The target is a FlgN family protein from Dermatophilaceae.

Target sequence: MTEPRIKDETQLALSDLSTGLWRIHDLLESLQYKLEVQNVLIETGRSQWLGRSTQEIELVIESLRETELMRVVDVAPVCDLLGLPQDTPLSQIAQAAPSPWDHVLEEHRLALAHATQELSLLSRSNSDMLEISYRAVQDTLERFNHSPEGTTYTARGSREAGRSHHLIDHIG

Starting nanobody, numbered sequentially along the chain: QLQLVESGGGLVQAGGSLRLSCTASGSVTRMGWFRQGPGKEREFVAYIFLRDGKIYYADSVKGRFTISRDNAKNTLYLQMNSLKSEDTAVYYCAAVSVGNPPGMVWGKGTRVTVSS

Predicted starting complex, target first:
């Protein structure tokens, strides 16, 4: 079934944003895999591989940081074309997007939230290696859910009470 | 594979001007500038989308910085006027290549220092 026509430039801007979100999710899945492998190496005492394992994780984390920066750029034309403020959270962008993009963007939000939850569970078993990825994922989710730019709340009505953990800054 | 080469950084007094350039070795769909100041995260500065020519600026630089391009040289310029000490940063060119999936590429960066 075909929805009413979306302007070509709006469809292209939404496609660029969606591709970036897809890439972030792909990188999060790769990160989850590498962290699970590293946990096995730690549990079995295979310390000769930990240097390589850490380097691989750091490369994925750097790719995530770079892709998130491009997502920030790709949001701007979407906000412009939809008539939204440039600081509109991605969750509200999804609600405002025309069909089928409202569904597409919401699916991305759910996939990223799920990936974040999986990485949070892994971080409790190996905090030194997981802290950087946990922060990168949290930054992405915060941009999707409500606070894209220097504010920390949707907190007035929907605090993420179980999400605040004592994360250490791991400089990759 | 796409390569980006920046130039034009340097030391300048507050209120001064600098012009950065970035040359891409291949086709891109969008390109622009990010910066990372001392102790800060890398942040968006300005970007052009090549399919429609639209340019977007961060609020902190709007009115002071201007993107232009020379299509024949595949080069993007950032004219930085009325520089402030807060503009001190390493400036990175970034672009997205044509392809499937599209690839994001960064330059090595060029340092801008604004002194009072």
């Amino acid at each position: 079934m075909t929805e009413p026509r979306i302007k070509d430039e709006t469809q292209l801007a939404l496609s660029d944003l969606s591709t970036g979100l897809w890439r972030i999710h792909d990188l999060l899945e790769s990160l989850q895999y590498k962290l699970e492998v590293q946990n096995v190496l730690i549990e079995t005492g295979r310390s000769q591989w930990l240097g390589r394992s850490t380097q691989e994780i750091e490369l994925v984390i750097e790719s995530l940081r770079e892709t998130e920066l491009m997502r920030v750029v790709d949001v701007a034309p979407v906000c412009d074309l939809l008539g939204l403020p440039q600081d509109t959270p991605l969750s509200q962008i999804a609600q405002a997007a025309p069909s089928p993009w409202d569904h597409v963007l919401e699916e991305h939000r759910l996939a990223l939230a799920h990936a974040t939850q999986e990485l949070s569970l892994l971080s409790r078993s190996n905090s030194d290696m997981l802290e950087i990825s946990y922060r990168a994922v949290q930054d992405t989710l915060e941009r999707f859910n409500h606070s894209p730019e220097g504010t920390t709340y949707t907190a007035r009505g929907s605090r993420e009470a179980g999400r605040s953990h004592h994360l250490i800054d791991h400089i990759g | 594979q796409l390569q980006l080469v920046e130039s034009g950084g340097g030391l300048v007094q507050a209120g001064g001007s600098l012009r950065l350039s970035c040359t891409a070795s291949g086709s891109v769909t969008r390109m622009g500038w990010f910066r990372q100041g001392p102790g800060k995260e890398r942040e968006f500065v300005a970007y052009i989308f090549l399919r429609d020519g639209k340019i977007y600026y961060a609020d902190s630089v709007k009115g002071r910085f201007t993107i232009s391009r020379d299509n024949a040289k595949n080069t993007l310029y950032l004219q930085m006027n009325s520089l402030k000490s807060e503009d001190t940063a390493v400036y990175y060119c970034a672009a997205v290549s044509v392809g499937n999936p599209p690839g994001m590429v960064w330059g090595k960066g060029t340092r801008v220092t604004v002194s009072s």

All structures and changes in binding described here are computed predictions, and none has been checked by measurement.

## Variant 1: R30L/Y47K

Problem: What happens when the starting binder takes R30L/Y47K, removing one positive charge and adding another elsewhere?

Solution: The variant ranks far worse, with no reliable placement on the target. Binder Arg30 originally forms salt bridges with target Asp16 and Asp74, while Tyr47 lies against target Met70 and Val73. Leucine cannot pair with acids and lysine suits a hydrophobic surface poorly, so either substitution could be responsible.

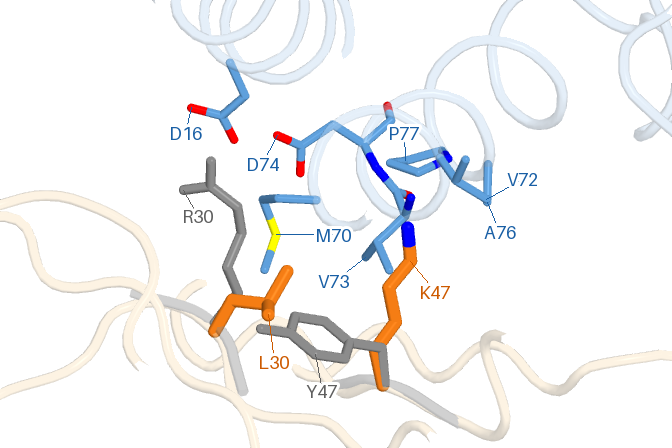
R30L/Y47K laid onto the earlier pose near target Asp16, Met70, Val73 and Asp74, with old side chains gray, new ones orange and target residues blue. Only one of the repeated predictions is pictured each time, with dashes for its possible hydrogen bonds; the text goes by what most predictions agree on, which may be fewer bonds.

## Variant 2: V98S

Problem: Does V98S, which puts a small polar residue in the binder's CDR3 loop, make a difference?

Solution: It is predicted to be helpful, and this becomes the best design so far. Neither valine nor serine makes a lasting target contact here, so the contacts do not explain the gain. The binder shifts position, perhaps through a change in loop shape.

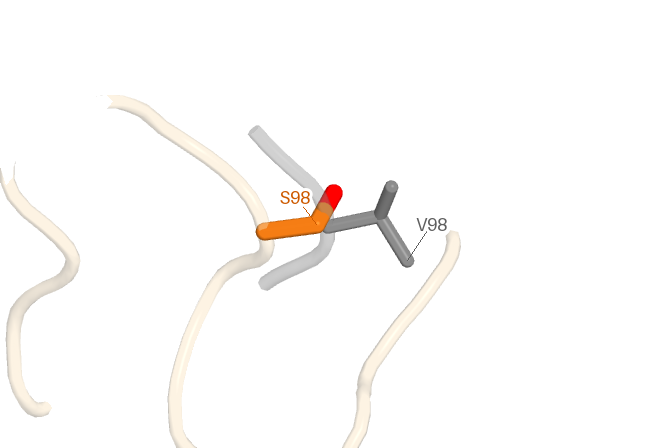
V98S, with the old binder laid onto the new pose and no target residue near enough to draw.

## Variant 3: V96L

Problem: With Ser98 in place, what does the extra carbon of V96L do?

Solution: By the model, the variant is far less likely to bind. Leucine touches target Met70 just as valine does, but the binder moves. Its Lys54 trades a salt bridge with target Asp80 for one with Glu9, and its Pro102 leaves target Thr19. The longer side chain may not fit without displacing other contacts.

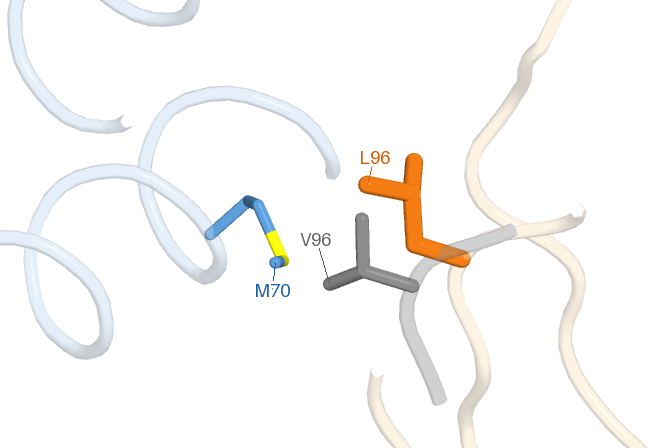
V96L beside target Met70.

## Variant 4: M31E/M104F

Problem: How does the binder fare when M31E/M104F replaces two methionines?

Solution: It underperforms the V98S design in silico. Binder position 31 has no stable target contact before or after. In CDR3, Phe104 keeps methionine's contact with target Met70 and also reaches Glu66, but the pose changes and binder Lys54 loses its salt bridge to target Asp80. This variant alone cannot separate the substitutions.

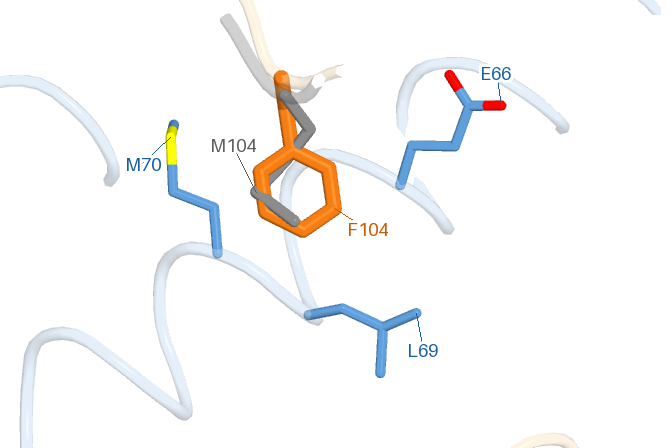
M104F with target Glu66, Leu69 and Met70.

## Variant 5: M104F

Problem: What if M104F is the only substitution added to the V98S design?

Solution: It is expected to hurt greatly. The ring still meets target Met70, and binder Tyr47 now does too, but Pro102 comes away from target Thr19. A rigid ring may be harder than flexible methionine for this version of the loop to accommodate. The comparison also suggests that M31E is not behind the loss in variant 4.

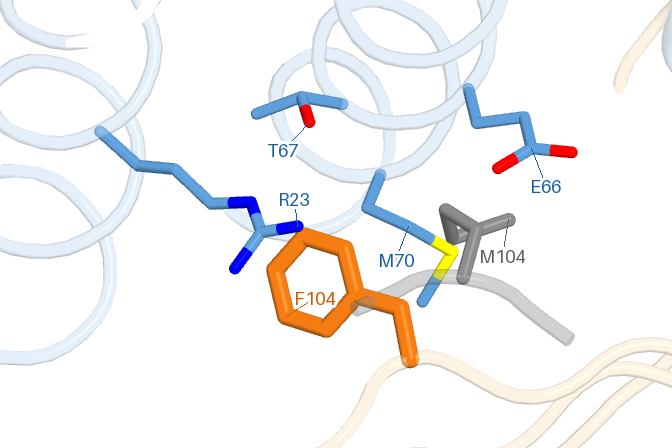
M104F among target Arg23, Glu66, Thr67 and Met70.

## Variant 6: F49L/M104V

Problem: What follows from F49L/M104V, which brings in smaller, branched side chains?

Solution: The pair is predicted to be very harmful, and no dependable complex emerges. In the best design so far, binder Phe49 covers target Val73 and Pro77, and Met104 rests on target Met70. Both replacements remain hydrophobic, so shape and reach probably matter at one or both sites.

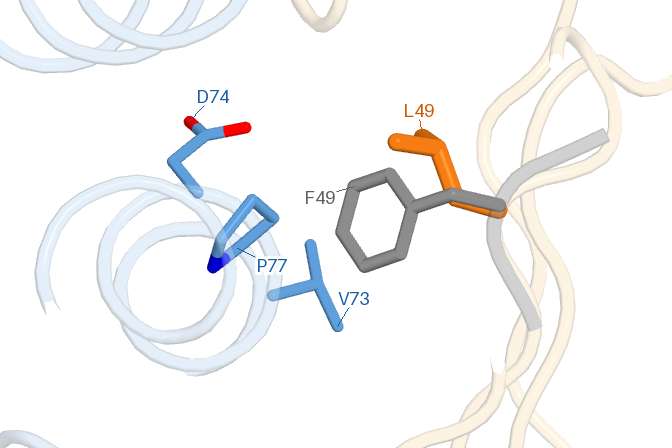
F49L near target Val73, Asp74 and Pro77.

## Variant 7: G103D/M104F

Problem: How does phenylalanine behave beside an aspartate, in G103D/M104F?

Solution: This variant ranks better and becomes the best design so far. Binder Phe104 now reaches target Gly20 and Arg23 as well as Met70. As the binder resettles, its Arg42 forms a salt bridge with target Glu66, its Arg30 leans on target Asp74, and its Ala94 replaces Val96 against target Met70.

Only G103D separates this from variant 5, so it makes the difference when Phe104 is present. Yet Gly103 merely grazes target Met70, and Asp103 holds no steady contact. The effect is probably indirect, perhaps because replacing glycine restricts the backbone and redirects the ring.

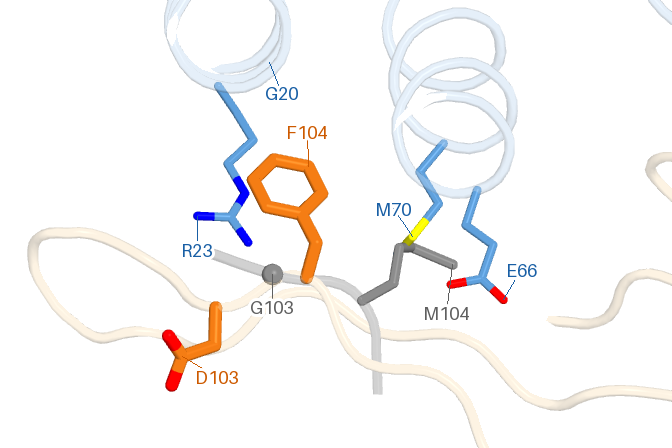
G103D/M104F with target Gly20, Arg23, Glu66 and Met70.

## Variant 8: Y56F/P102S

Problem: With Ser98, Asp103 and Phe104 carried forward, what is the effect of Y56F/P102S?

Solution: The variant underperforms badly in silico. Binder Phe56 stays against target Ala76, Pro77 and Asp80, but lacks the hydroxyl that hydrogen bonds to Asp80. Ser102 only brushes target Thr19 and Arg23, whereas proline rests on Thr19. The contacts just gained by binder Arg30, Arg42 and Ala94 disappear, although Val96 regains target Met70 and Trp106 hydrogen bonds to target Glu66. The missing hydroxyl is a plausible cause, but it is not tested alone.

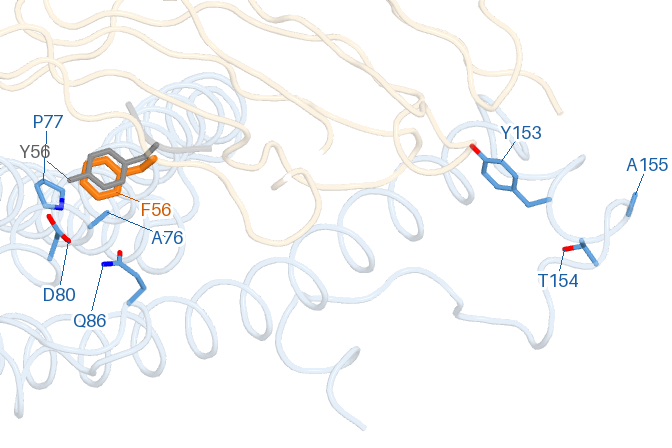
Y56F facing target Ala76, Pro77 and Asp80.

## Variant 9: F49H/R51H

Problem: Where does F49H/R51H, with two histidines in the binder's CDR2 region, leave the design?

Solution: It ranks far worse, without a convincing bound arrangement. Binder Phe49 offers a nonpolar face to target Val73 and Pro77, while Arg51 lies along target Leu12 and pairs with Asp16. Histidine is more polar than phenylalanine, shorter than arginine and usually uncharged, so it may fill neither role.

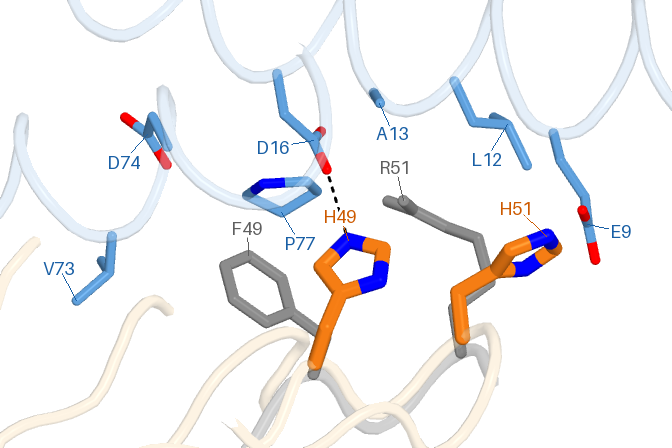
F49H/R51H near target Leu12, Asp16, Val73 and Pro77.

## Variant 10: P102S/D103E

Problem: What comes of P102S/D103E, which removes a proline and lengthens the neighboring acid?

Solution: The variant is more likely to bind, by the model, and is now the best design so far. Unlike aspartate, binder Glu103 lies against target Arg23 and forms a salt bridge with it, plausibly thanks to its extra reach. Position 102 moves from target Thr19 to Arg23 as well.

Binder Val96 returns to target Met70 and Phe104 adds target Leu69. In exchange, the Arg42 salt bridge goes, as does the packing of Arg30 against target Asp74 and of Phe49 against target Val73. Finding Ser102 here strengthens the suspicion of Y56F in variant 8.

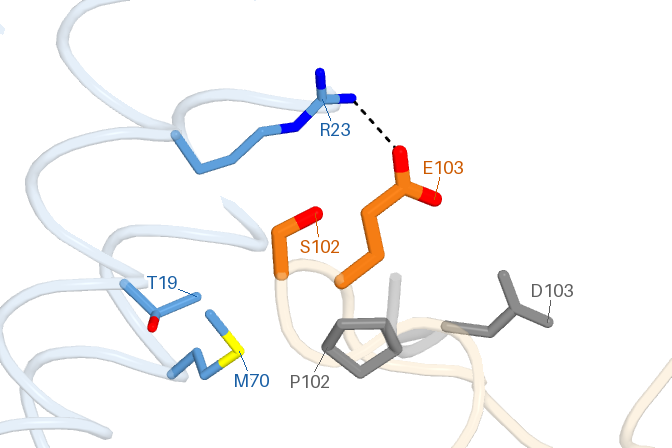
P102S/D103E by target Thr19, Arg23 and Met70, with the old binder laid onto the new pose.

## Variant 11: I55T/S102N

Problem: Building on Ser102 and Glu103, how does I55T/S102N compare?

Solution: It is expected to hurt considerably. Binder Asn102 only skims target Thr19 and Arg23, and Glu103 loses its hold on Arg23, salt bridge included. Position 55 has no persistent target contact with either side chain, yet its neighbor Tyr56 loses the hydrogen bond to target Asp80. Either substitution could drive the shift in pose.

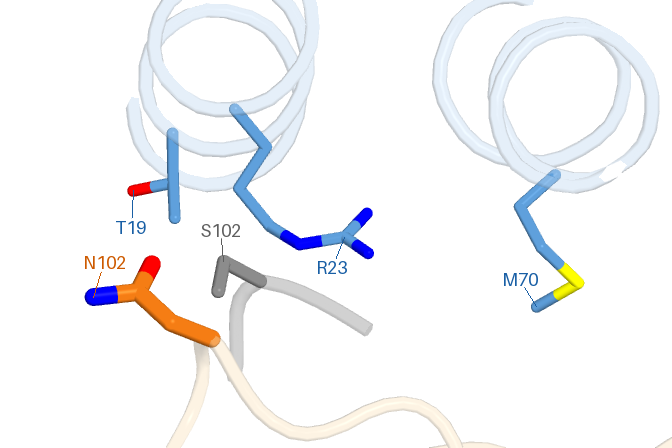
S102N near target Thr19, Arg23 and Met70.

## Variant 12: R51V/S102W

Problem: R51V/S102W shrinks one side chain and enlarges another. Which way does the prediction go?

Solution: The variant ranks far worse. Binder Val51 still touches target Leu12 but cannot keep arginine's salt bridge to Asp16. Trp102 lies on target Trp22 instead of Arg23, and Glu103 no longer packs against that arginine. The altered pose also brings binder Asp52 near target Glu9, where like charges may repel.

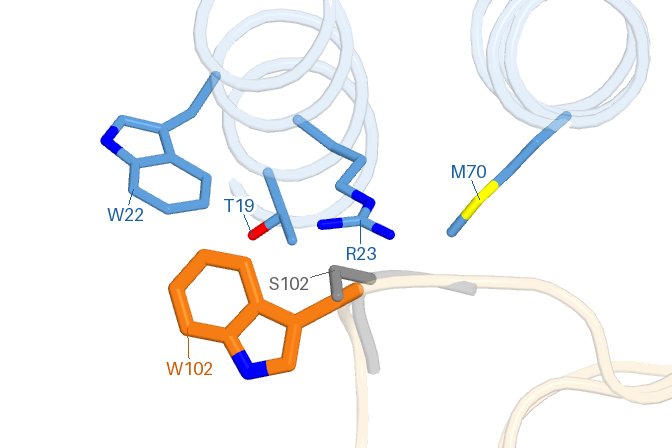
S102W with target Thr19, Trp22, Arg23 and Met70.

## Variant 13: S102T/E103Q

Problem: What happens when S102T/E103Q adds a methyl group and removes a charge?

Solution: The pair is predicted to be harmless but no improvement, so it is not kept. Binder Thr102 maintains the contact with target Arg23, while Gln103 loses the salt bridge and only grazes Arg23 and Met70. Binder Phe49 regains target Val73 and Arg51 reaches target Ala13, which may compensate. The bridge to Arg23 appears dispensable in this setting.

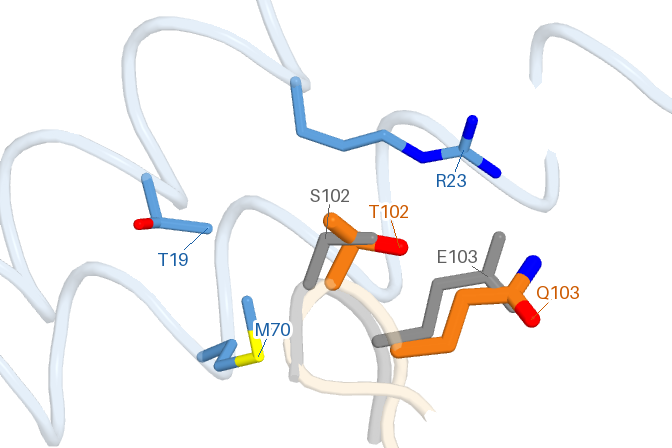
S102T/E103Q beside target Thr19, Arg23 and Met70.

## Variant 14: F49V/Y56N

Problem: How does the binder respond when F49V/Y56N swaps two aromatic residues for smaller ones?

Solution: By the model, it is much less likely to bind, and its placement becomes uncertain. In the best design so far, both rings meet target Pro77, and Tyr56 also covers target Ala76 and hydrogen bonds to Asp80. Valine and asparagine are probably too short to span this stretch of helix.

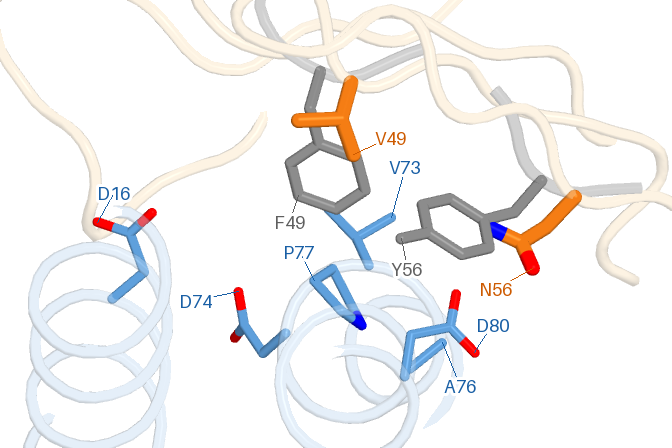
F49V/Y56N near target Val73, Ala76, Pro77 and Asp80.

## Variant 15: S102F/F104M

Problem: Does it matter if S102F/F104M moves the phenylalanine along the loop and restores methionine?

Solution: The variant ranks about the same, and the best design so far stands. Binder Phe102 spreads over target Thr19 and Trp22 in addition to Arg23. Met104 keeps target Met70 but gives up Leu69, and Phe49 recovers target Val73. The gains may offset the loss.

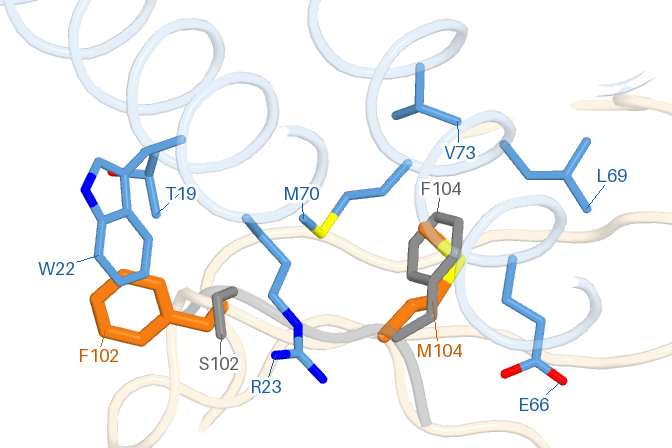
S102F/F104M with target Thr19, Trp22, Arg23, Leu69 and Met70.

## Variant 16: Y56R/P101L

Problem: What should we expect from Y56R/P101L, which adds a positive charge and replaces a loop proline?

Solution: It is predicted to be strongly harmful, and no trustworthy pose results. Arginine could in principle pair with target Asp80, but it lacks the ring that binder Tyr56 lays over target Ala76 and Pro77. Binder Pro101 has only glancing contact with target Thr19 and Met70, though it may help shape the loop. Either loss could matter.

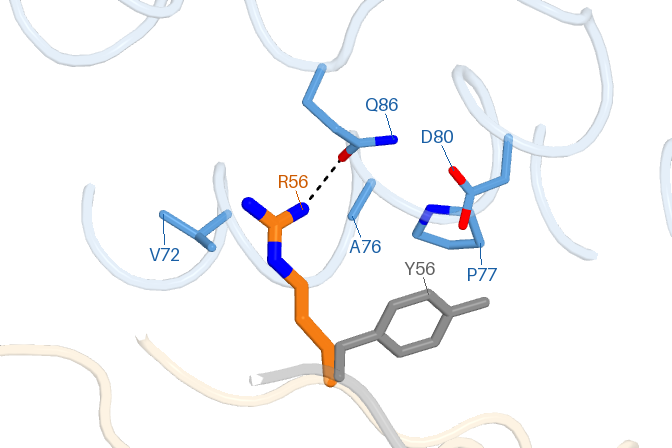
Y56R near target Ala76, Pro77 and Asp80.

## Variant 17: I55T/S102G

Problem: How does threonine at position 55 fare alongside a loop glycine, in I55T/S102G?

Solution: The variant underperforms by a wide margin in silico. Binder Gly102 keeps only a faint touch on target Arg23, Thr19 and Met70. Binder Phe44 gains target Val72, but Phe34 leaves target Val73, Asp52 approaches the like charge of target Glu9, and Tyr56 loses its hydrogen bond to target Asp80. Both I55T variants lose that bond, hinting that Ile55 helps position Tyr56, although both also alter position 102.

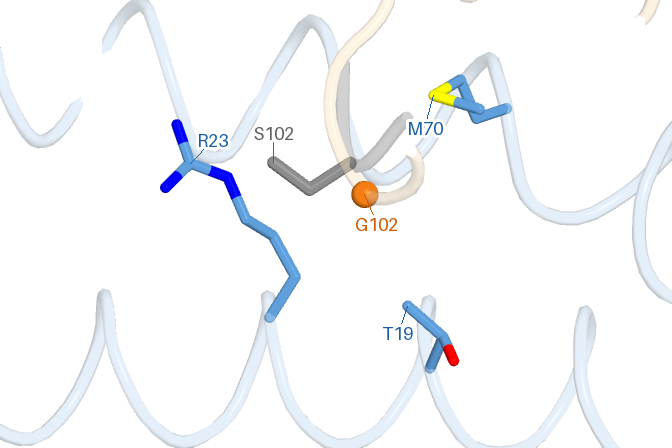
S102G beside target Thr19, Arg23 and Met70.

## Variant 18: R51H/E103Y

Problem: What results when R51H/E103Y exchanges two charged side chains for rings?

Solution: The variant ranks far worse. Binder His51 stays on target Leu12 without the salt bridge to Asp16. Tyr103 still lies against target Arg23, with a hydrogen bond replacing the salt bridge. Since variant 13 tolerates a neutral residue at 103, losing Arg51 is the likelier cause, though tyrosine's bulk may contribute.

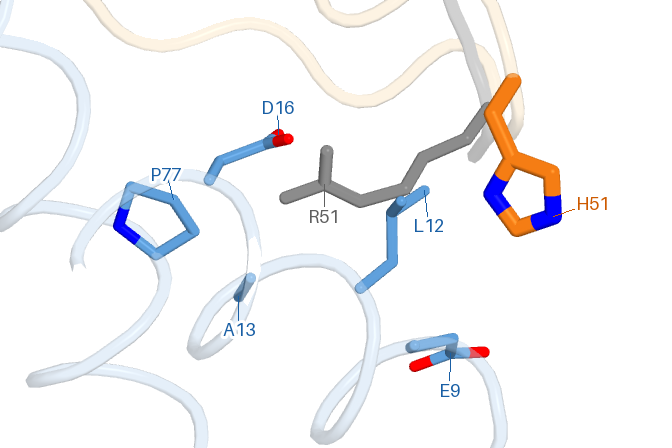
R51H with target Glu9, Leu12, Ala13 and Asp16.

## What this target wants from a binder

The best design overall is variant 10, which carries V98S/P102S/G103E/M104F relative to the start. It ranks far better than the starting design, and its interface is predicted with confidence.

Final sequence: QLQLVESGGGLVQAGGSLRLSCTASGSVTRMGWFRQGPGKEREFVAYIFLRDGKIYYADSVKGRFTISRDNAKNTLYLQMNSLKSEDTAVYYCAAVSSGNPSEFVWGKGTRVTVSS

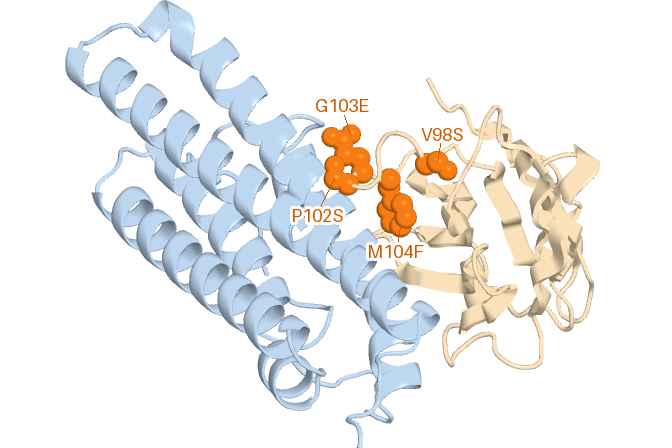
The final complex, with the target pale blue, the binder pale orange and the side chains that differ from the start as orange spheres.

The predictions favor hydrophobic cover for the helical surface formed by target Leu69, Met70, Val73 and Pro77. Binder Phe34, Phe44, Tyr47, Phe49, Val96, Phe104 and Trp106 supply it. Around that patch they favor matched polar partners: Arg30 for target Asp16 and Asp74, Arg51 for target Asp16, and the ring and hydroxyl of Tyr56 for target Asp80. Binder Glu41 also pairs with target Arg143, but like Phe34, Phe44 and Trp106 it is never varied.

In CDR3, the predictions favor valine at 96, serine at 98, and Ser102 with Glu103 facing target Arg23. There is some latitude, since Thr102 with Gln103, or Phe102 with Met104, ranks about as well. Phe104 depends on its neighbor, ranking worse beside Gly103 and better beside Asp103.

The predictions argue against leucine at 96 and against variants that remove the arginines at 30 and 51, alter the aromatic residues at 47, 49 and 56, or put threonine at 55. Apart from V96L, these warnings rest on paired substitutions, so they apply more firmly to the combinations than to any single residue.